Antibody designs against the S4 domain protein from Moorella

The target is the S4 domain protein from Moorella: MPHPAGKDQYRTGKQPARCLKGLIMPSKNVPITTPSIRLDQFLKWAGIAATGGQAKAMIAGGLVRVNGQTEKRRSHPIGPGDEVEVKGDSYKLTAAPVD

The starting antibody Fv, with each chain numbered sequentially: VH: QVQLVQSGAEVKKPGASVKVSCKASGYNFEYHPISWVRQAPGQGIEWMGWILPSLERPNYAQKVQGRVTMTTDRSTSTAYMDLRSLRSDDTAVYYCARSIFILLDGGGFSHSMDVWGQGTTVTVSS VL: DVVMTQSPLSLPVTLGQPASISCRSSQSLLSSDGYSYLNWFQQRPGQSPRRLIYKVSNRVSGVPDRFSGSGSGTDFTLKISRVEAEDVGFYYCMQSTGDSVTFGGGTKVEIK

Backbone model:
Amino acid sequence: MPHPAGKDQYRTGKQPARCLKGLIMPSKNVPITTPSIRLDQFLKWAGIAATGGQAKAMIAGGLVRVNGQTEKRRSHPIGPGDEVEVKGDSYKLTAAPVD
Amino acid sequence: QVQLVQSGAEVKKPGASVKVSCKASGYNFEYHPISWVRQAPGQGIEWMGWILPSLERPNYAQKVQGRVTMTTDRSTSTAYMDLRSLRSDDTAVYYCARSIFILLDGGGFSHSMDVWGQGTTVTVSS
Amino acid sequence: DVVMTQSPLSLPVTLGQPASISCRSSQSLLSSDGYSYLNWFQQRPGQSPRRLIYKVSNRVSGVPDRFSGSGSGTDFTLKISRVEAEDVGFYYCMQSTGDSVTFGGGTKVEIK
Repeated sequence: MPHPAGKDQYRTGKQPARCLKGLIMPSKNVPITTPSIRLDQFLKWAGIAATGGQAKAMIAGGLVRVNGQTEKRRSHPIGPGDEVEVKGDSYKLTAAPVD
Repeated sequence: QVQLVQSGAEVKKPGASVKVSCKASGYNFEYHPISWVRQAPGQGIEWMGWILPSLERPNYAQKVQGRVTMTTDRSTSTAYMDLRSLRSDDTAVYYCARSIFILLDGGGFSHSMDVWGQGTTVTVSS
Repeated sequence: DVVMTQSPLSLPVTLGQPASISCRSSQSLLSSDGYSYLNWFQQRPGQSPRRLIYKVSNRVSGVPDRFSGSGSGTDFTLKISRVEAEDVGFYYCMQSTGDSVTFGGGTKVEIK
């Protein structure tokens, strides 16, 4: 009982190499114990920015995206379930139980 | 109960390295910072830095920047402090201490250091 | 860096008498939330430090009520209302406002 051999020769062109920047990056989980954190606090907490001034400059410069959209407000609140992209990395906020 | 248990005493020669371990139990290790401090004989307490285990992202005190590496192993709930290029003035008791993460309104967090390890004596002599 | 200066460096006291330890910071420890994150630690001979007081005046659970903290801005005080034999050791203030932690130089309490 033969199947046509050509059936298994799929051409599954995915994305051109130029679209690699659009690929979903693996998220790093960042736990917080509060319902929310400010975006600038988050950049310092996660070690992405060394100082509040650096965090402010990165956010104002449009280098930070929250849930896929550029965010320029340093005080923008984020919480568990939100995702932050910056410097080519993706970070997912999670709720940390307080024992 | 929350407990931090450190590795045993070490005797090292100048130029060597030392790695001190700190095993945590009784709480969610990955969610709270571990700080490292040291206390030279007859002297006060010097803060060396902290690490958040979930991110493996340390923050080092400027005085020890470049010679210290802080890491964790979440599978064993253990924090490590590796100090390189040892000198005689690195002779001290080294402590780990846990801090519950508490977000402050001003954008930082409070380092409570509410639970301490028993200390690890490191002696650097030729 | 916030510098924490303690005085006195050595404090001999008579059993049952009060003791007072001063801690001064090089800049205000008042946070925007209205609190100062100033802590006091006790280190008995041969032991690890333990926290006694947090946020200036709050006793940690299990700390005897003879220990009290006070102060604001840059000036803070730890008081022991009646010194007992087990109070011998070193006492350190610590600030934890911001990205770093700074300890005072310590005060040795001993019975004379």

Every structure and binding effect described here is a computed prediction, and nothing has been measured.

Design 1. We begin with H:Y31F and H:W50D, where H: marks the heavy chain, L: the light chain, and target residues have no prefix. H:Y31, in CDR-H1, rests against P31, A96 and P97, while H:W50, in CDR-H2, lies against W45. Predicted affinity decreases, so the starting antibody remains our working design. The variant has no reliable pose. Trading a large aromatic for a charge beside W45 could be costly, but we cannot separate that from the loss of the tyrosine hydroxyl.

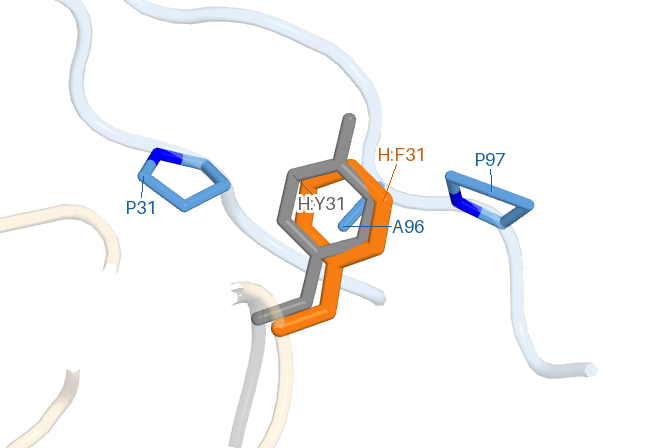
H:Y31F near P31, A96 and P97, with the variant overlaid on the earlier pose, the old side chain in gray, the new one in orange and target residues in blue. Each close-up shows one of several predicted models, with close polar atoms joined by dashes; the text counts only contacts that most of the models share.

Design 2. Next is H:H32Y, at a histidine that only grazes T33 and P97. Here predicted affinity decreases, and we keep the histidine. The complex cannot be placed with confidence, so we can only guess that the larger ring fits this spot poorly.

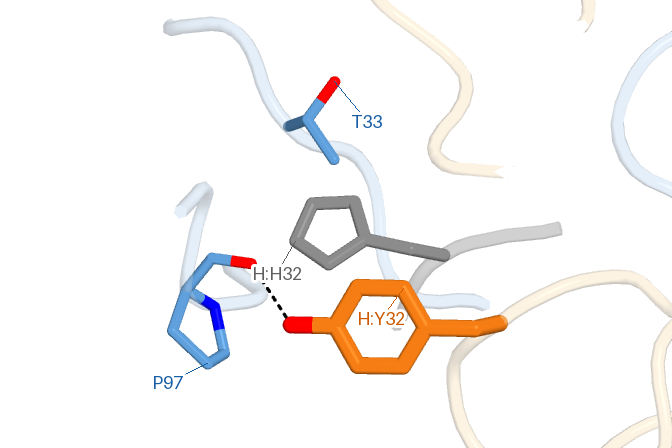
H:H32Y with target residues T33 and P97.

Design 3. H:S54V replaces a small polar residue in CDR-H2 that sits against P31. The result is a decrease in predicted affinity, and serine stays. Valine might seem a natural partner for proline, but no dependable pose emerges. Perhaps this position needs the small size or the hydroxyl of serine.

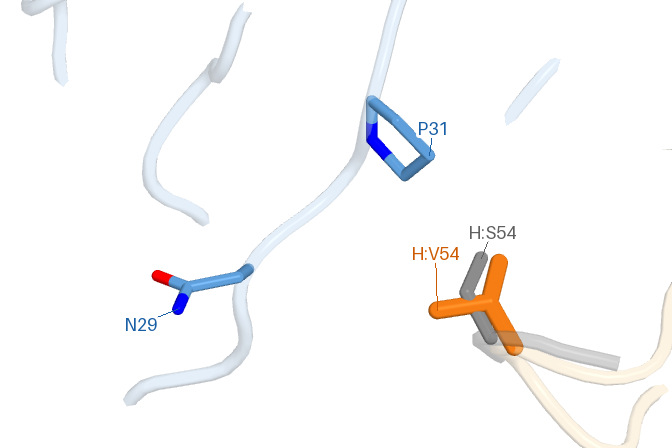
H:S54V beside N29 and P31 of the target.

Design 4. One residue along, H:L55E puts an acid where leucine touches V30 and A46. Predicted affinity decreases, and the change is dropped. The binding geometry is uncertain, but both neighbors are nonpolar, and a carboxylate between them would probably give up water with little in return.

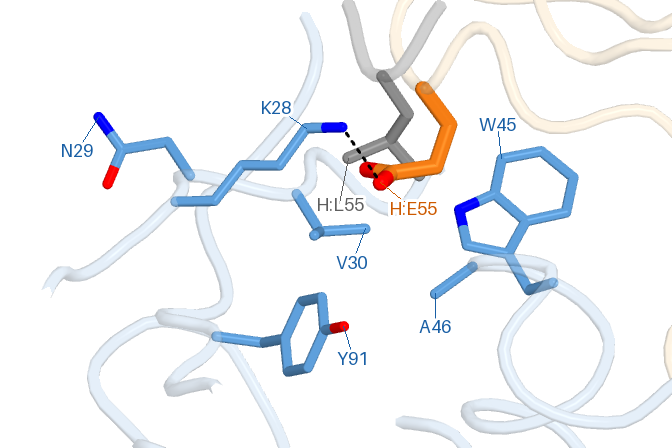
H:L55E among target residues including K28, V30 and A46.

Design 5. H:R57K exchanges one positive side chain for another. The arginine lies against G47, close to the like charge of K28. Predicted affinity is essentially unchanged, and the working design keeps arginine. There is no trustworthy pose to inspect, though lysine would presumably preserve any repulsion from K28.

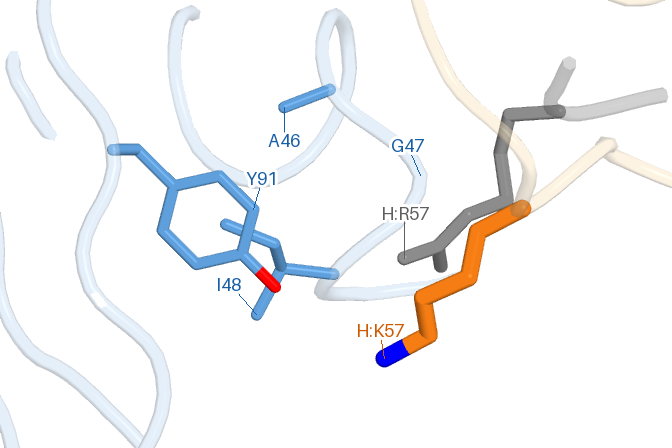
H:R57K near A46, G47, I48 and Y91.

Design 6. With H:L55V, we shorten the leucine that touches V30 and A46. Predicted affinity increases greatly, and this becomes the working design. Valine keeps those nonpolar contacts and adds a backbone hydrogen bond with K28. H:R57 no longer sits near the charge of K28, and in CDR-H3, H:D105 gains a backbone hydrogen bond with R38. Taken with the glutamate result, this suggests that the site suits a compact nonpolar side chain, which may let the loop settle more comfortably.

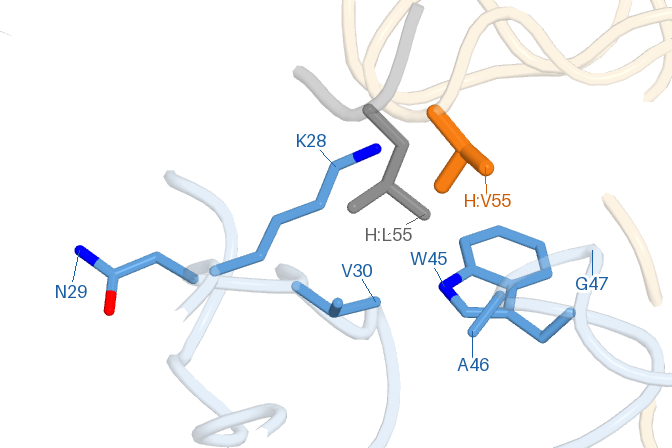
H:L55V with nearby target residues including K28, V30 and A46.

Design 7. H:I100V trims a CDR-H3 residue that has no persistent contact with the target. Predicted affinity decreases, so isoleucine is retained. Valine makes no lasting contact either, which leaves the result unexplained by the interface. The extra carbon may help support the loop itself.

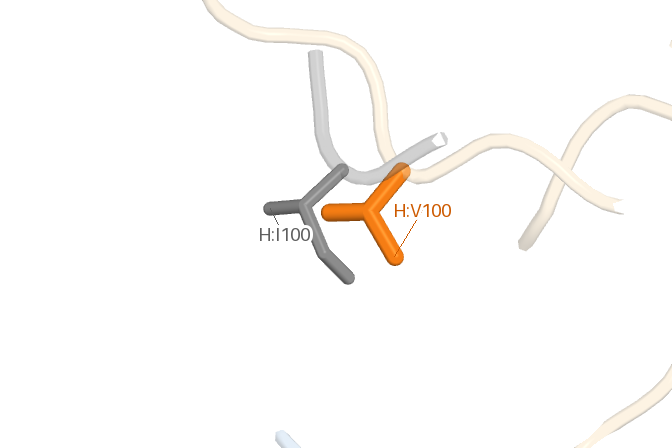
H:I100V, with no target residue near enough to be drawn.

Design 8. Now we combine H:L103H and H:G107Q in CDR-H3. The leucine nestles against T34, I37 and Q41, and the glycine brushes R38, D40 and Q41. Together they decrease predicted affinity, and neither is kept. Histidine preserves the leucine's contacts and even adds a hydrogen bond to Q41, while glutamine only skims Q41. The bond between H:D105 and R38 disappears. Either change could be responsible, and the added hydrogen bond is not enough to offset the cost.

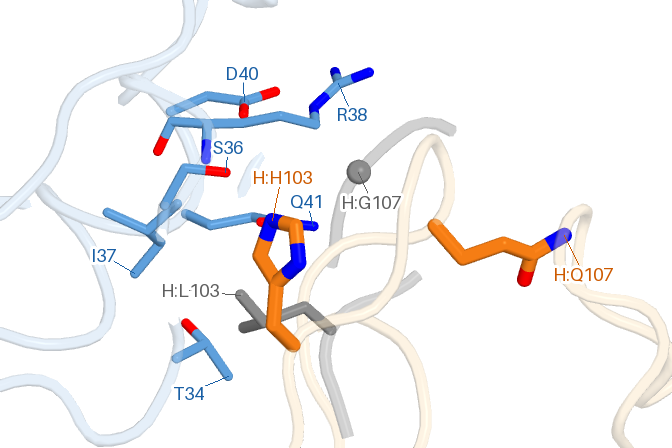
H:L103H and H:G107Q alongside T34, I37, R38, D40 and Q41.

Design 9. This design pairs H:P33V with H:G106L. The proline lies against W45, and the glycine makes slight contact with R38. Predicted affinity decreases sharply, and the working design stands. No convincing pose is found. Proline restricts a backbone and glycine frees it, so either replacement could disturb its loop, but we cannot tell which matters here.

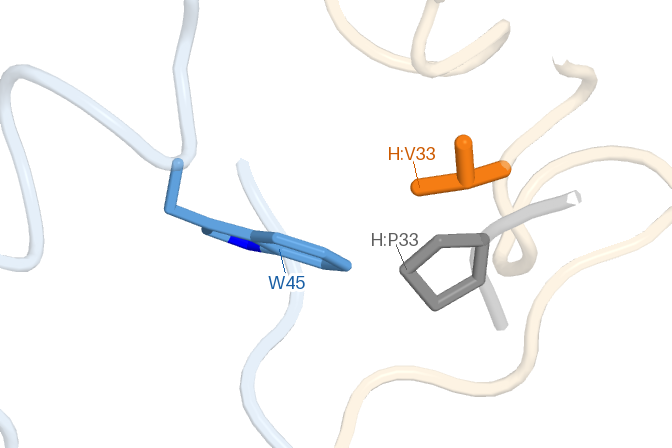
H:P33V next to the target's W45.

Design 10. H:F109L removes an aromatic ring that rests on the target helix at Q41, K44 and W45. Predicted affinity holds about steady, and we stay with phenylalanine. Leucine reaches the same residues, although the bond from H:D105 to R38 is lost. Nonpolar bulk appears sufficient here, and that bond seems to be dispensable.

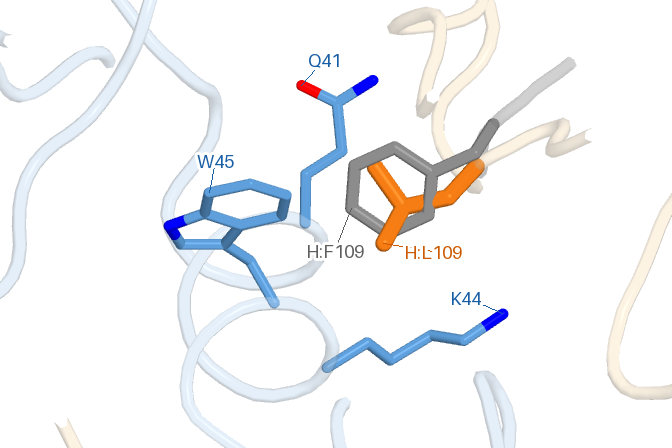
H:F109L facing Q41, K44 and W45.

Design 11. In the working design, H:H32 now forms a hydrogen bond with the target's D99, and we try H:H32E. That brings a decrease in predicted affinity, so histidine remains. Glutamate holds no stable contact with the target. It probably loses the bond and is repelled by the acidic D99. With tyrosine also faring poorly, histidine may offer a useful combination of size and hydrogen bonding.

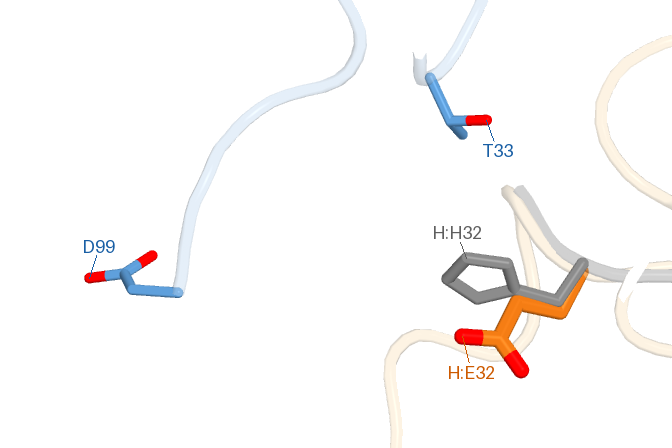
H:H32E with target residues T33 and D99.

Design 12. H:G107N alone adds a side chain to the glycine at the edge of R38, D40 and Q41. Predicted affinity decreases, and the change is set aside. The asparagine makes a backbone hydrogen bond with K44, but H:F109 loses touch with Q41. Both designs that replace this glycine fare worse, which suggests that the loop benefits from its flexibility or small size.

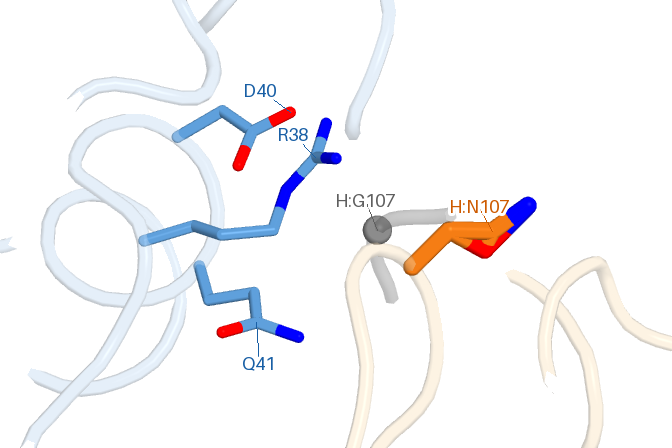
H:G107N near R38, D40 and Q41.

Design 13. H:L52S puts a small polar residue in place of a leucine that leans on W45. We see little difference in predicted affinity and retain leucine. Serine scarcely reaches W45, and the contacts of H:D105 with R38 and H:F109 with Q41 both lapse. The contacts do not explain this tolerance, though other residues around W45 may cover it well enough.

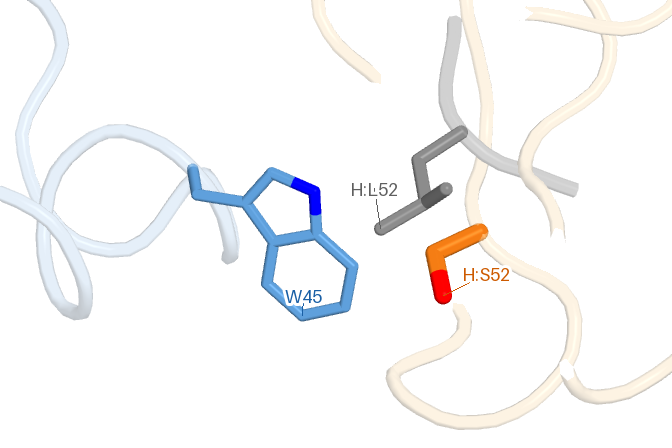
H:L52S beside the target's W45.

Design 14. Here we change both chains, with H:Y31L and L:T97L. The tyrosine spans P31, A96 and P97, whereas the CDR-L3 threonine has no regular target contact. Predicted affinity increases, and both changes enter the working design. The pose shifts, leaving H:L31 against P97 and L:L97 still without a steady partner. H:E30 gains a hydrogen bond to N29, H:H32 settles on P97, and H:L52 takes over the P31 contact from H:S54. Meanwhile H:V55 loses its bond with K28, and H:L103 leaves T34. The smaller residue at H:31 may permit this rearrangement, but the light-chain change could contribute indirectly, so the credit belongs to the pair.

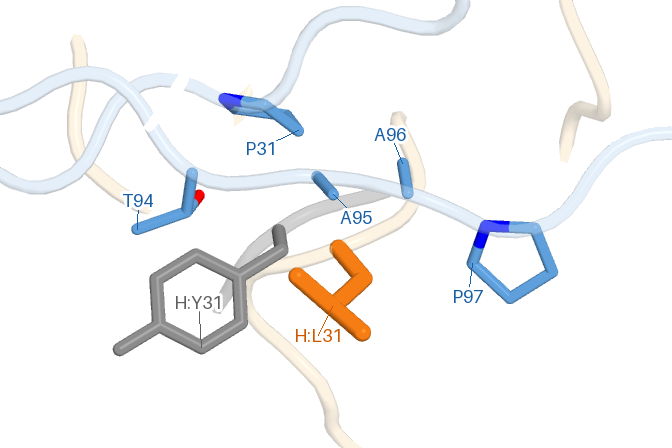
H:Y31L near P31, A96 and P97, with the previous binder overlaid on the new pose.

Design 15. We try H:R57K together with H:F101L. The arginine now touches G47 and hydrogen bonds to its backbone, and the phenylalanine reaches across P31, I32, T33, W45 and A96. There is a large decrease in predicted affinity, and both changes are discarded. Lysine stays against G47 without the bond, and leucine retains only W45. The pose moves again: H:L31 picks up P31 and A96, and H:S54 returns to P31, but the contacts gained in design 14 vanish. Losing the broad aromatic ring is a plausible cause. Still, the earlier neutral lysine result came from a different background, so that change may share the cost.

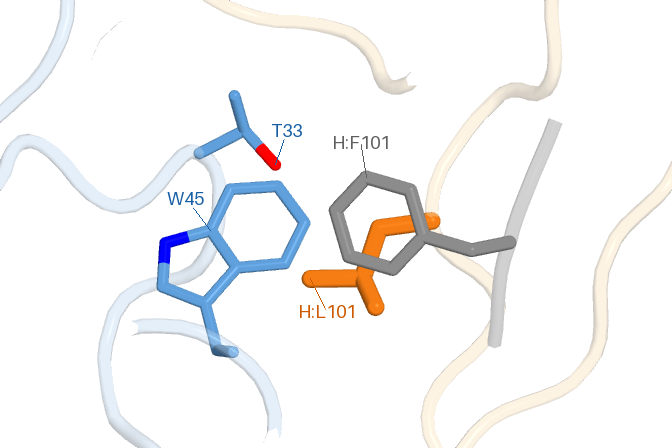
H:F101L with T33 and W45, showing the previous binder overlaid on the new pose.

Design 16. H:P33L replaces a proline that, in the current pose, only just reaches W45. Predicted affinity increases, and we adopt the change. Leucine sits firmly against W45, while H:L31 moves from P97 to A96 and H:L103 releases I37. The longer nonpolar side chain probably fills space beside the tryptophan. Valine here accompanied a large predicted loss in design 9, but it is shorter and came with another change in an earlier pose.

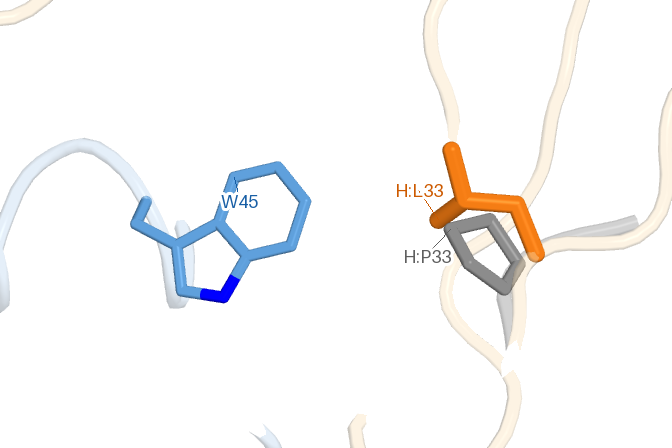
H:P33L next to the target's W45.

Design 16 is the best overall. It carries H:Y31L, H:P33L, H:L55V and L:T97L, has a confidently modelled interface, and is far above the starting antibody in predicted affinity.

Its sequence is: VH: QVQLVQSGAEVKKPGASVKVSCKASGYNFELHLISWVRQAPGQGIEWMGWILPSVERPNYAQKVQGRVTMTTDRSTSTAYMDLRSLRSDDTAVYYCARSIFILLDGGGFSHSMDVWGQGTTVTVSS VL: DVVMTQSPLSLPVTLGQPASISCRSSQSLLSSDGYSYLNWFQQRPGQSPRRLIYKVSNRVSGVPDRFSGSGSGTDFTLKISRVEAEDVGFYYCMQSLGDSVTFGGGTKVEIK

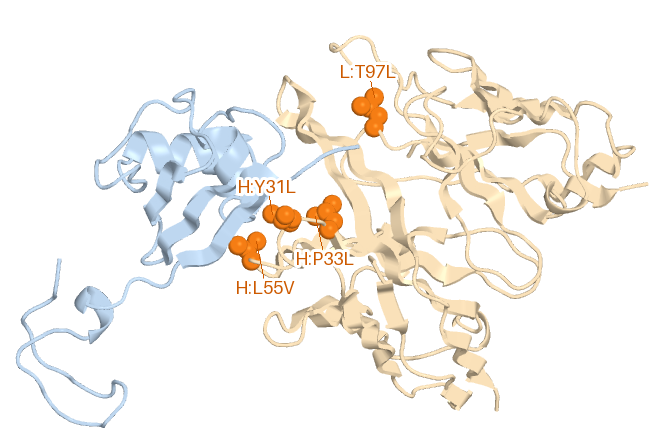
The whole final complex, with the target in pale blue, the binder in pale orange and side chains that differ from the start as orange spheres.

So what does this target want from a binder? The predictions favor a nonpolar cluster around W45, formed by H:L33, H:L52, H:F101, H:L103 and H:F109. Within it, they support leucine at H:33 and, less certainly, a broad aromatic at H:101 that also covers P31, I32 and T33. H:52 and H:109 tolerated smaller residues in an earlier pose. Beside the cluster, they favor a compact nonpolar residue at H:55, where valine finally rests against K28 and Y91.

The target's tail is held by H:L31 at A96, H:H32 at P97, and H:I100 and H:I102 at V98, while D99 meets L:Y54 and forms a salt bridge with L:R51. Hydrogen bonds complete the modelled interface: H:E30 to the target's N29, H:S54 to the N29 backbone, H:R57 to the K44 backbone, and a backbone bond between H:L103 and T33.

The predictions argue against acids at H:32 or H:55, tyrosine at H:32, valine at H:54 or H:100, and replacing the glycine at H:107. They favor well-fitted nonpolar side chains over extra hydrogen bonds for their own sake.